Antibody Fv designs against mouse NADH dehydrogenase [ubiquinone] 1 alpha subcomplex subunit 2

Target sequence: AAAAASRAVGAKLGLREIRVHLCQRSPGSQGVRDFIVQRYVELKKAHPNLPILIRECSEVQPKLWARYAFGQEKTVSLNNLSADEVTRAMQNVLSGKA

Starting Fv, numbered sequentially along each chain: VH: EVQLVQSGAEVKKPGSSVKVSCKASGYTFFTYAMHWVRQAPGQGLEWIGEIDPAFRETKYNQKFKDRATLTVDKSTSTAYMELSSLRSEDTAVYYCARLKIFTQYIAFDVWGQGTLVTVSS VL: DIQMTQSPSSVSASVGDRVTITCKASQSISDYLAWYQQKPGKSPKLLIYKGGTLQSGVPSRFSDSGSGTDFTLTISSLQPEDFATYFCQQSYDFPLTFGGGTKVEIK

The two are predicted to dock like this:
């Protein structure tokens, strides 16, 4: 039998863009607002060429959206997460595990 | 100062279990995933698994999935690794290691001091 | 599992020498490689991640090169405190795997 195909060939997704949507005032976005205040500069310094779009919208639940190469996308709800949990969600998207 | 402090050395008989603790201080525990790695005497490093303390999600090296259990206690900022059905081949130093954040690569920027587990009759 | 093979298994060198350690992956891992230093009786210390990025506090005499399957750690001018074992680690795919280590001894 043929050996199993390598999982590594072309497997890493190539993160192209991150979007973070949040509400300016809602309690459900407090963790995202806190994450931005506490961690955004560190994140951007580590990834200066990665587009990171922060969008504040009325009446939306907060969401993390990642776009990868080859049309792949991932979304993660950030609703009611603490700033630490938002940091974990962000790191999971960066490492391709989310 | 960022530290991971592990429980003390243990001597165990074959067939028993061990639970190693790793207490984090100097940083926000839930911000970083915790990994466990072991090193048999005079040998290289072997990855056991990871736990995301915020979401309590785990991933295990297949070699250990039936015997290893990773948990966290949020109130004490402590991670635990339990290994069951111990064999002499499980004699090793067990390390907890913190995942570096904001990199696309999995690398460990802080390590515990290690816990020697000796399995002998 | 991705196998990581280091060579040499040990090297003896003098202070001031250039030391080169190689690490070979059983399949392409792109640049998903990290290097660690481990001194006797101590836990590992991160030196380099993301193909050449030095961890904070690591002297500039440490560097790496390579991509795909073949990687090299270089210590440009060996110092007495560089006596240690060095490990590579891939993070391309699970399970995470480490090289067998290279022990650097100072003559």
């Amino acid at each position: 039998a043929a050996a199993a195909a390598s999982r590594a060939v072309g497997a890493k997704l190539g993160l192209r863009e991150i979007r973070v949507h949040l509400c300016q005032r809602s309690p459900g976005s407090q963790g995202v607002r806190d994450f931005i205040v506490q961690r955004y500069v560190e994140l951007k310094k580590a990834h200066p060429n990665l587009p990171i779009l922060i969008r504040e919208c009325s009446e939306v639940q907060p969401k993390l959206w990642a776009r990868y190469a080859f049309g792949q996308e991932k979304t993660v709800s950030l609703n009611n997460l603490s700033a630490d949990e938002v940091t974990r969600a962000m790191q999971n998207v960066l490492s391709g595990k989310a | 100062e960022v530290q991971l402090v592990q429980s003390g050395a243990e001597v165990k008989k074959p067939g028993s279990s061990v639970k190693v603790s790793c207490k984090a201080s100097g940083y926000t525990f839930f911000t970083y995933a915790m990994h466990w790695v072991r090193q048999a005497p005079g040998q290289g490093l072997e990855w056991i698994g990871e736990i995301d303390p915020a979401f309590r999600e785990t991933k295990y090296n297949q070699k250990f999935k039936d015997r290893a259990t990773l948990t966290v206690d949020k109130s004490t900022s402590t991670a635990y690794m339990e290994l069951s059905s111990l064999r002499s081949e499980d004699t090793a130093v067990y390390y907890c290691a913190r995942l570096k954040i904001f990199t696309q690569y999995i690398a460990f920027d802080v390590w515990g001091q290690g816990t020697l587990v000796t399995v002998s009759s | 599992d991705i196998q990581m093979t280091q060579s040499p298994s040990s090297v003896s060198a003098s202070v001031g020498d250039r030391v080169t350690i190689t690490c070979k992956a059983s399949q392409s891992i792109s640049d998903y490689l990290a290097w660690y230093q481990q001194k006797p009786g101590k836990s590992p210390k991160l030196l380099i991640y993301k193909g050449g990025t030095l961890q904070s506090g690591v002297p500039s005499r440490f560097s790496d090169s390579g991509s795909g399957t073949d990687f090299t750690l270089t210590i440009s001018s060996l110092q007495p405190e560089d006596f240690a074992t060095y490990f590579c680690q891939q993070s391309y795919d699970f399970p995470l795997t480490f090289g067998g280590g290279t022990k650097v001894e100072i003559k």

All structures and outcomes are computed rather than measured, with each change in binding reflecting how a structure prediction model rates that variant's interface.

1. What is the effect of threonine in place of heavy Phe30, in CDR-H1? Result: Predicted binding is about the same, and the starting design is retained. The phenylalanine ring rests against target Asp84. Threonine keeps that contact and adds a hydrogen bond to the same residue, so either a large aromatic or a small polar side chain seems acceptable here.

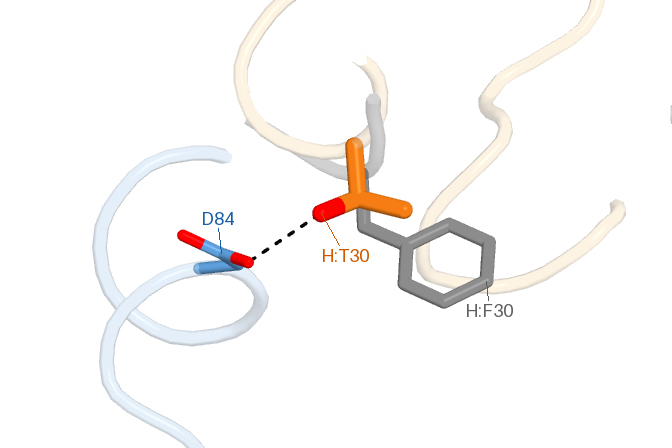
Threonine in place of heavy Phe30 beside target Asp84, with the old side chain gray, the new one orange and target residues blue. Throughout, dashed lines are the polar contacts of just the one model drawn; the text counts only contacts that most of the models share.

2. How does leucine fare in place of heavy Ile101, in CDR-H3? Result: This design outperforms the starting Fv in silico and becomes the best design so far. Isoleucine only grazes target Arg39, Glu42, Thr87, Arg88 and Gln91, whereas leucine settles against Thr87 and Gln91, a helical turn apart. Neighboring heavy Phe102 also gains contact with target Leu94. Because the isomers are equal in size, the benefit probably comes from shape: leucine branches farther from the backbone.

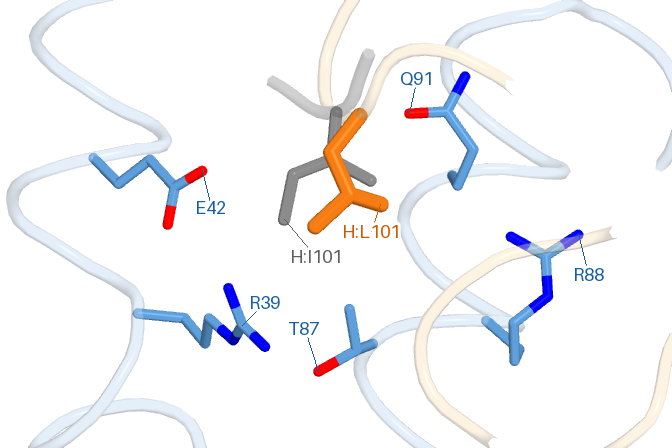
Leucine in place of heavy Ile101, with target Arg39, Glu42, Thr87, Arg88 and Gln91.

3. With heavy Leu101 carried forward, what does glutamate do in place of heavy Leu99, also in CDR-H3? Result: The mutation is expected to enhance affinity greatly, and it is kept. Leucine simply lies against target Gln91. Glutamate hydrogen-bonds to that residue and forms a salt bridge with target Lys97. An amide and a positive amine are natural partners for a carboxylate, which likely explains its advantage over a hydrocarbon.

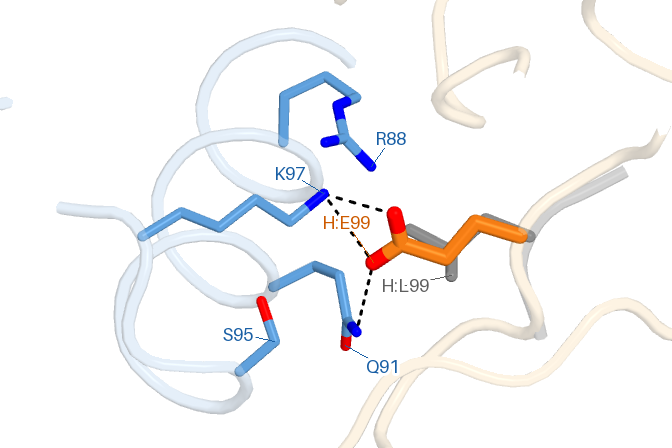
Glutamate in place of heavy Leu99, with target Arg88, Gln91, Ser95 and Lys97.

4. What follows from proline in place of heavy Gln104, in CDR-H3? Result: The design is a poorer predicted binder than the best design so far, so glutamine stays. Glutamine touches target His47 and Leu94, while proline reaches only His47. Elsewhere, heavy Asp52 loses its hydrogen bond to target Asn92. Proline's short ring restricts the backbone and may suit this loop poorly.

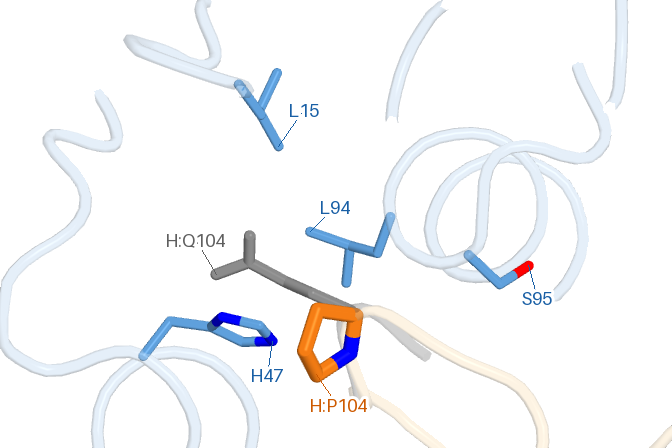
Proline in place of heavy Gln104, with target Leu15, His47, Leu94 and Ser95.

5. What about aspartate in place of heavy Gln104? Result: The predicted effect is negative, and the mutation is dropped. Aspartate leaves target His47 and Leu94 to lie against Gly10, with main-chain hydrogen bonds to Gly10 and Ala11. Heavy Phe55 also loses contact with target Leu81, as do heavy Glu50 and light Phe94 their packing against target Lys97. The shorter, charged side chain may favor a shifted arrangement that costs more than the new bonds supply.

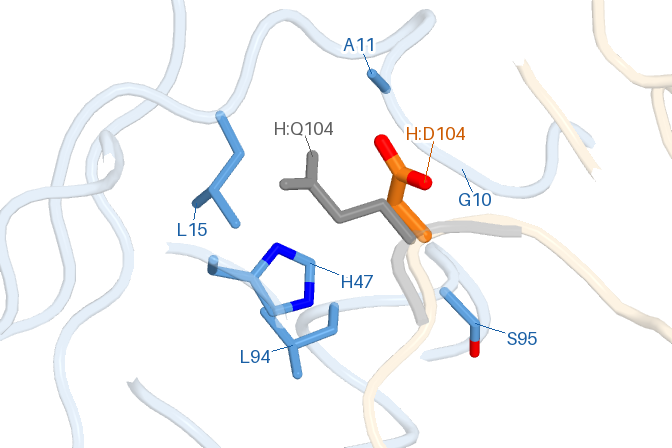
Aspartate in place of heavy Gln104, with target Gly10, Ala11, His47 and Leu94.

6. How does aspartate perform in place of heavy Glu50, in CDR-H2? Result: It is level with the best design so far in silico, and glutamate remains. Both acids form a salt bridge with target Lys97, though only glutamate also packs against it. This suggests that the extra length is dispensable while the charges still meet.

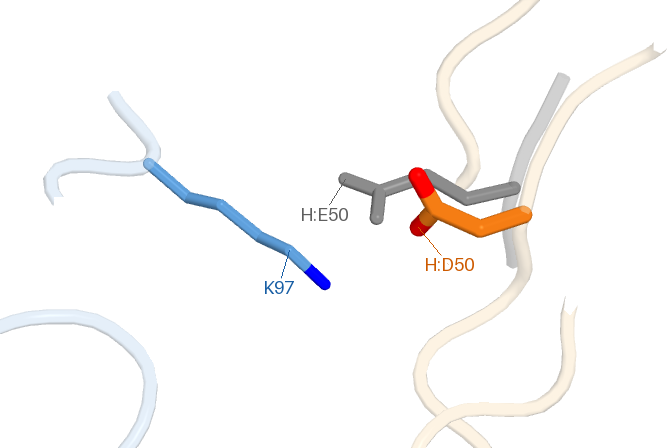
Aspartate in place of heavy Glu50, with target Lys97.

7. What happens with methionine in place of heavy Phe102, in CDR-H3? Result: Expected affinity hardly changes, so phenylalanine is retained. Its ring sits among target Phe35, Arg39, Glu42, Leu43, Thr87, Met90 and Leu94, with backbone hydrogen bonds to His47 and Gln91. Methionine keeps the contacts with Glu42, Leu43 and Met90 and the bond to Gln91. A flexible hydrophobic side chain apparently fills enough of this space between helices.

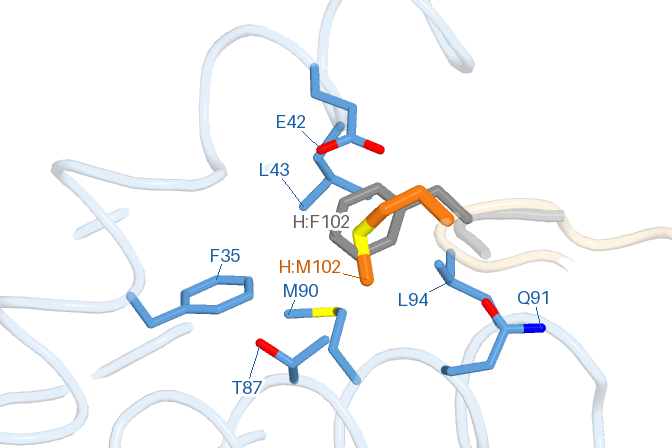
Methionine in place of heavy Phe102, with target Phe35, Glu42, Leu43, Thr87, Met90, Gln91 and Leu94.

8. What is the effect of leucine in place of light Phe94, in CDR-L3? Result: The predicted effect is neutral, and the mutation is not carried forward. Phenylalanine leans on target Lys97, while leucine makes no lasting contact with the target. The ring's contact therefore seems to contribute little, although changes elsewhere could compensate for its loss.

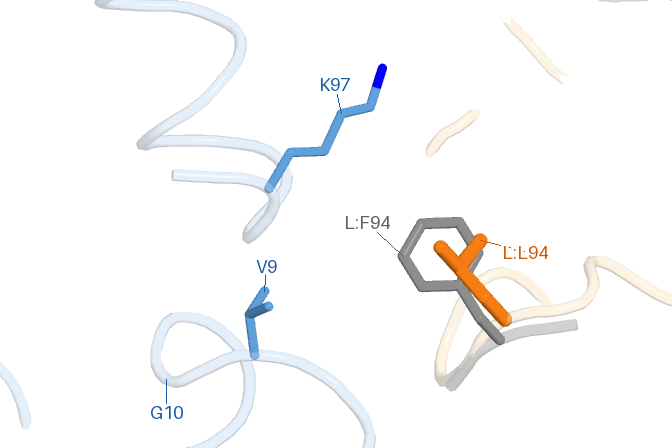
Leucine in place of light Phe94, with target Val9, Gly10 and Lys97.

9. How does glutamate fare in place of heavy Gln104? Result: The design is a comparable predicted binder, leaving the best design so far unchanged. Glutamate trades the packing against target His47 and Leu94 for a backbone hydrogen bond to target Lys12. Losing that packing thus cannot alone explain the proline and aspartate outcomes. Glutamine's length and flexibility, which glutamate shares, may matter more.

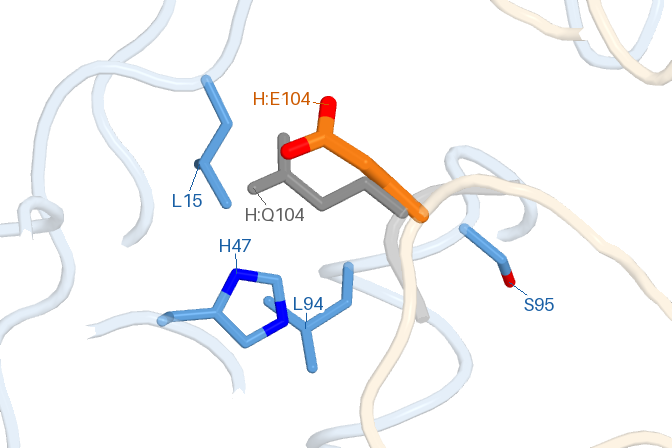
Glutamate in place of heavy Gln104, with target Leu15, His47, Leu94 and Ser95.

10. What does arginine do in place of heavy Thr31, in CDR-H1? Result: This design slightly outperforms the best design so far in silico and replaces it. Threonine touches target Asp84, whereas arginine forms a salt bridge with it and extends along target Arg39 and Thr87. Both make a backbone hydrogen bond to target Arg88. The new positive charge lies close to that of Arg39, and repulsion may offset part of the benefit.

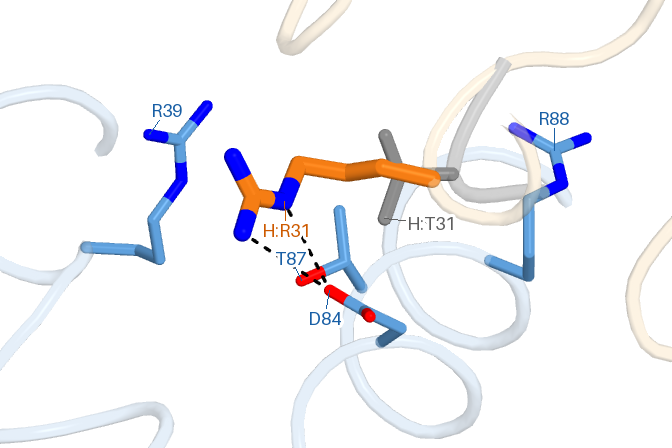
Arginine in place of heavy Thr31, with target Arg39, Asp84, Thr87 and Arg88.

11. With heavy Arg31 now included, what follows from glycine in place of heavy Ile106, in CDR-H3? Result: The mutation is expected to reduce affinity and is set aside. Isoleucine rests on target Ser95 and Lys97, but glycine has no persistent target contact. The hydrogen bond from heavy Glu99 to target Gln91 also disappears. Removing the side chain probably sacrifices packing and may loosen the loop.

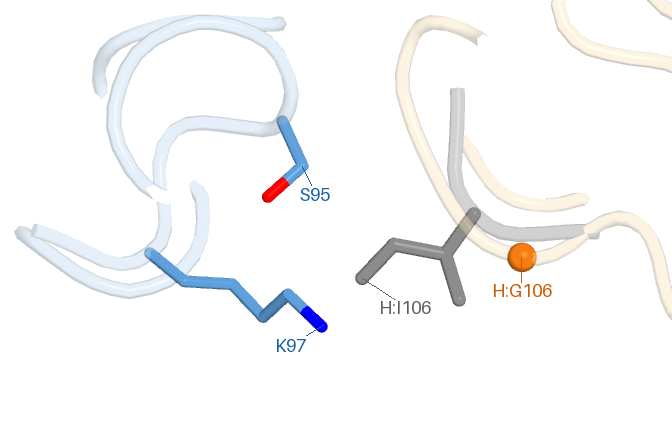
Glycine in place of heavy Ile106, with target Ser95 and Lys97.

12. How does glutamate perform in place of heavy Phe102? Result: It underperforms by a wide margin in silico, so phenylalanine stays. In the best design so far, the ring nestles among target Phe35, Arg39, Glu42, Leu43 and Thr87. With glutamate, the Fv cannot be placed reliably, so there are no new contacts to interpret. Since methionine is tolerated, a likely cause is the cost of burying a charge in a partly hydrophobic site beside acidic Glu42.

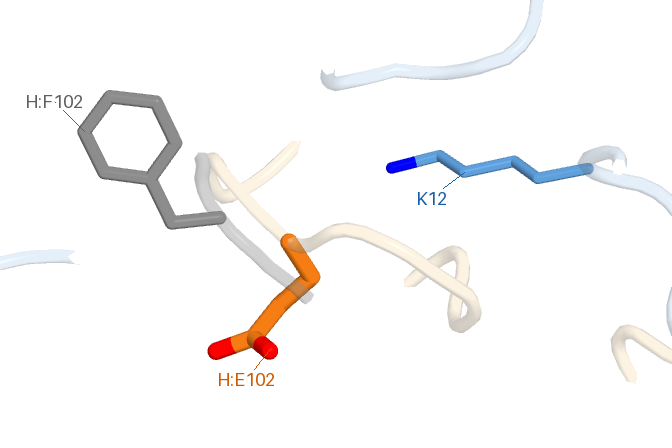
Glutamate in place of heavy Phe102, with target Lys12 and the previous binder superimposed on the new pose.

13. What happens with tyrosine in place of heavy Glu99? Result: The design is a far poorer predicted binder, and glutamate is retained. Tyrosine lies against target Gln91 but lacks both the hydrogen bond to it and the salt bridge with target Lys97. Heavy Leu101 and Ile106 also lose contact with target Gln91 and Lys97, respectively. Together with the leucine comparison, this suggests that packing is no substitute for the carboxylate.

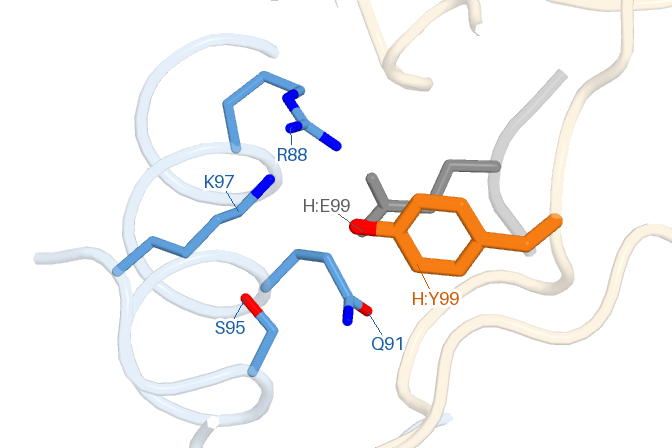
Tyrosine in place of heavy Glu99, with target Arg88, Gln91, Ser95 and Lys97.

14. What does glutamate in place of heavy Gln104 do when heavy Arg31 is present? Result: The predicted effect is probably negative, and glutamine remains. Here glutamine touches target Leu15, His47 and Leu94. Glutamate keeps the last two, loses Leu15 and adds a backbone hydrogen bond to target Lys12. These contacts do not clearly explain why a previously neutral mutation now seems unfavorable.

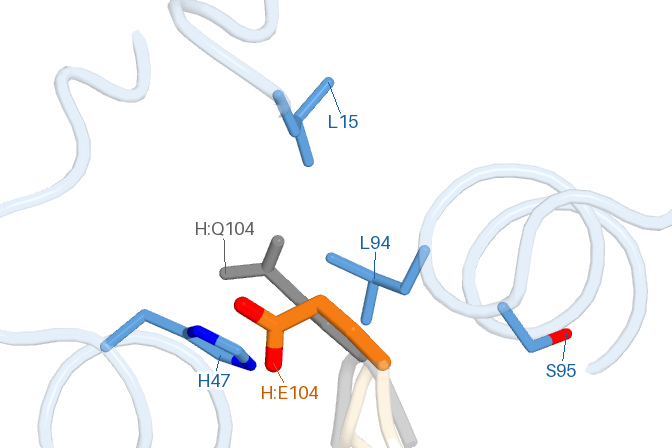
Glutamate in place of heavy Gln104, shown with target Leu15, His47, Leu94 and Ser95.

15. How does leucine fare in place of heavy Ile106? Result: Predicted binding is essentially unchanged, and isoleucine stays. Leucine keeps the contact with target Ser95 but gives up target Lys97, which light Phe94 now touches. Set beside the glycine outcome, this suggests that aliphatic bulk matters here more than exact branching.

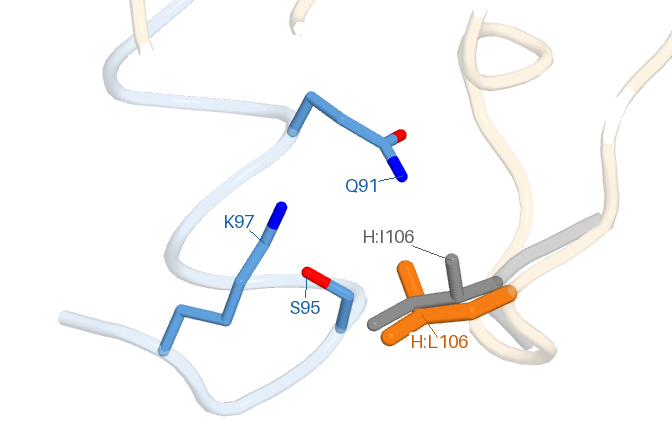
Leucine in place of heavy Ile106, with target Gln91, Ser95 and Lys97.

The best design overall has arginine in place of heavy Thr31, glutamate in place of heavy Leu99 and leucine in place of heavy Ile101. It is a far better predicted binder than the starting Fv, and its interface is modelled with moderate confidence.

Final Fv: VH: EVQLVQSGAEVKKPGSSVKVSCKASGYTFFRYAMHWVRQAPGQGLEWIGEIDPAFRETKYNQKFKDRATLTVDKSTSTAYMELSSLRSEDTAVYYCAREKLFTQYIAFDVWGQGTLVTVSS VL: DIQMTQSPSSVSASVGDRVTITCKASQSISDYLAWYQQKPGKSPKLLIYKGGTLQSGVPSRFSDSGSGTDFTLTISSLQPEDFATYFCQQSYDFPLTFGGGTKVEIK

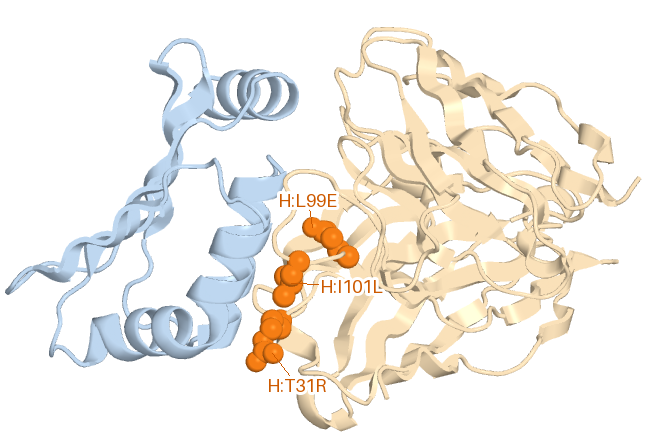
The final complex, with the target pale blue, the binder pale orange and side chains that differ from the start as orange spheres.

The predictions favor an interface built around heavy CDR-H3. They call for glutamate at heavy 99 to meet target Gln91 and Lys97, leucine at heavy 101 against target Thr87 and Gln91, and a large hydrophobic side chain at heavy 102 near target Leu43. Isoleucine or leucine suits heavy 106, and glutamine is the most dependable choice at heavy 104.

Outside that loop, arginine at heavy 31 pairs with target Asp84 for a small predicted gain, and either acid at heavy 50 reaches target Lys97. Heavy Asp52, Ala54 and Phe55 surround target Arg88, though their importance is untested. Heavy 30 tolerates threonine and light 94 tolerates leucine. The predictions weigh most strongly against leucine or tyrosine at heavy 99 and glutamate at heavy 102, and also disfavor proline or aspartate at heavy 104 and glycine at heavy 106.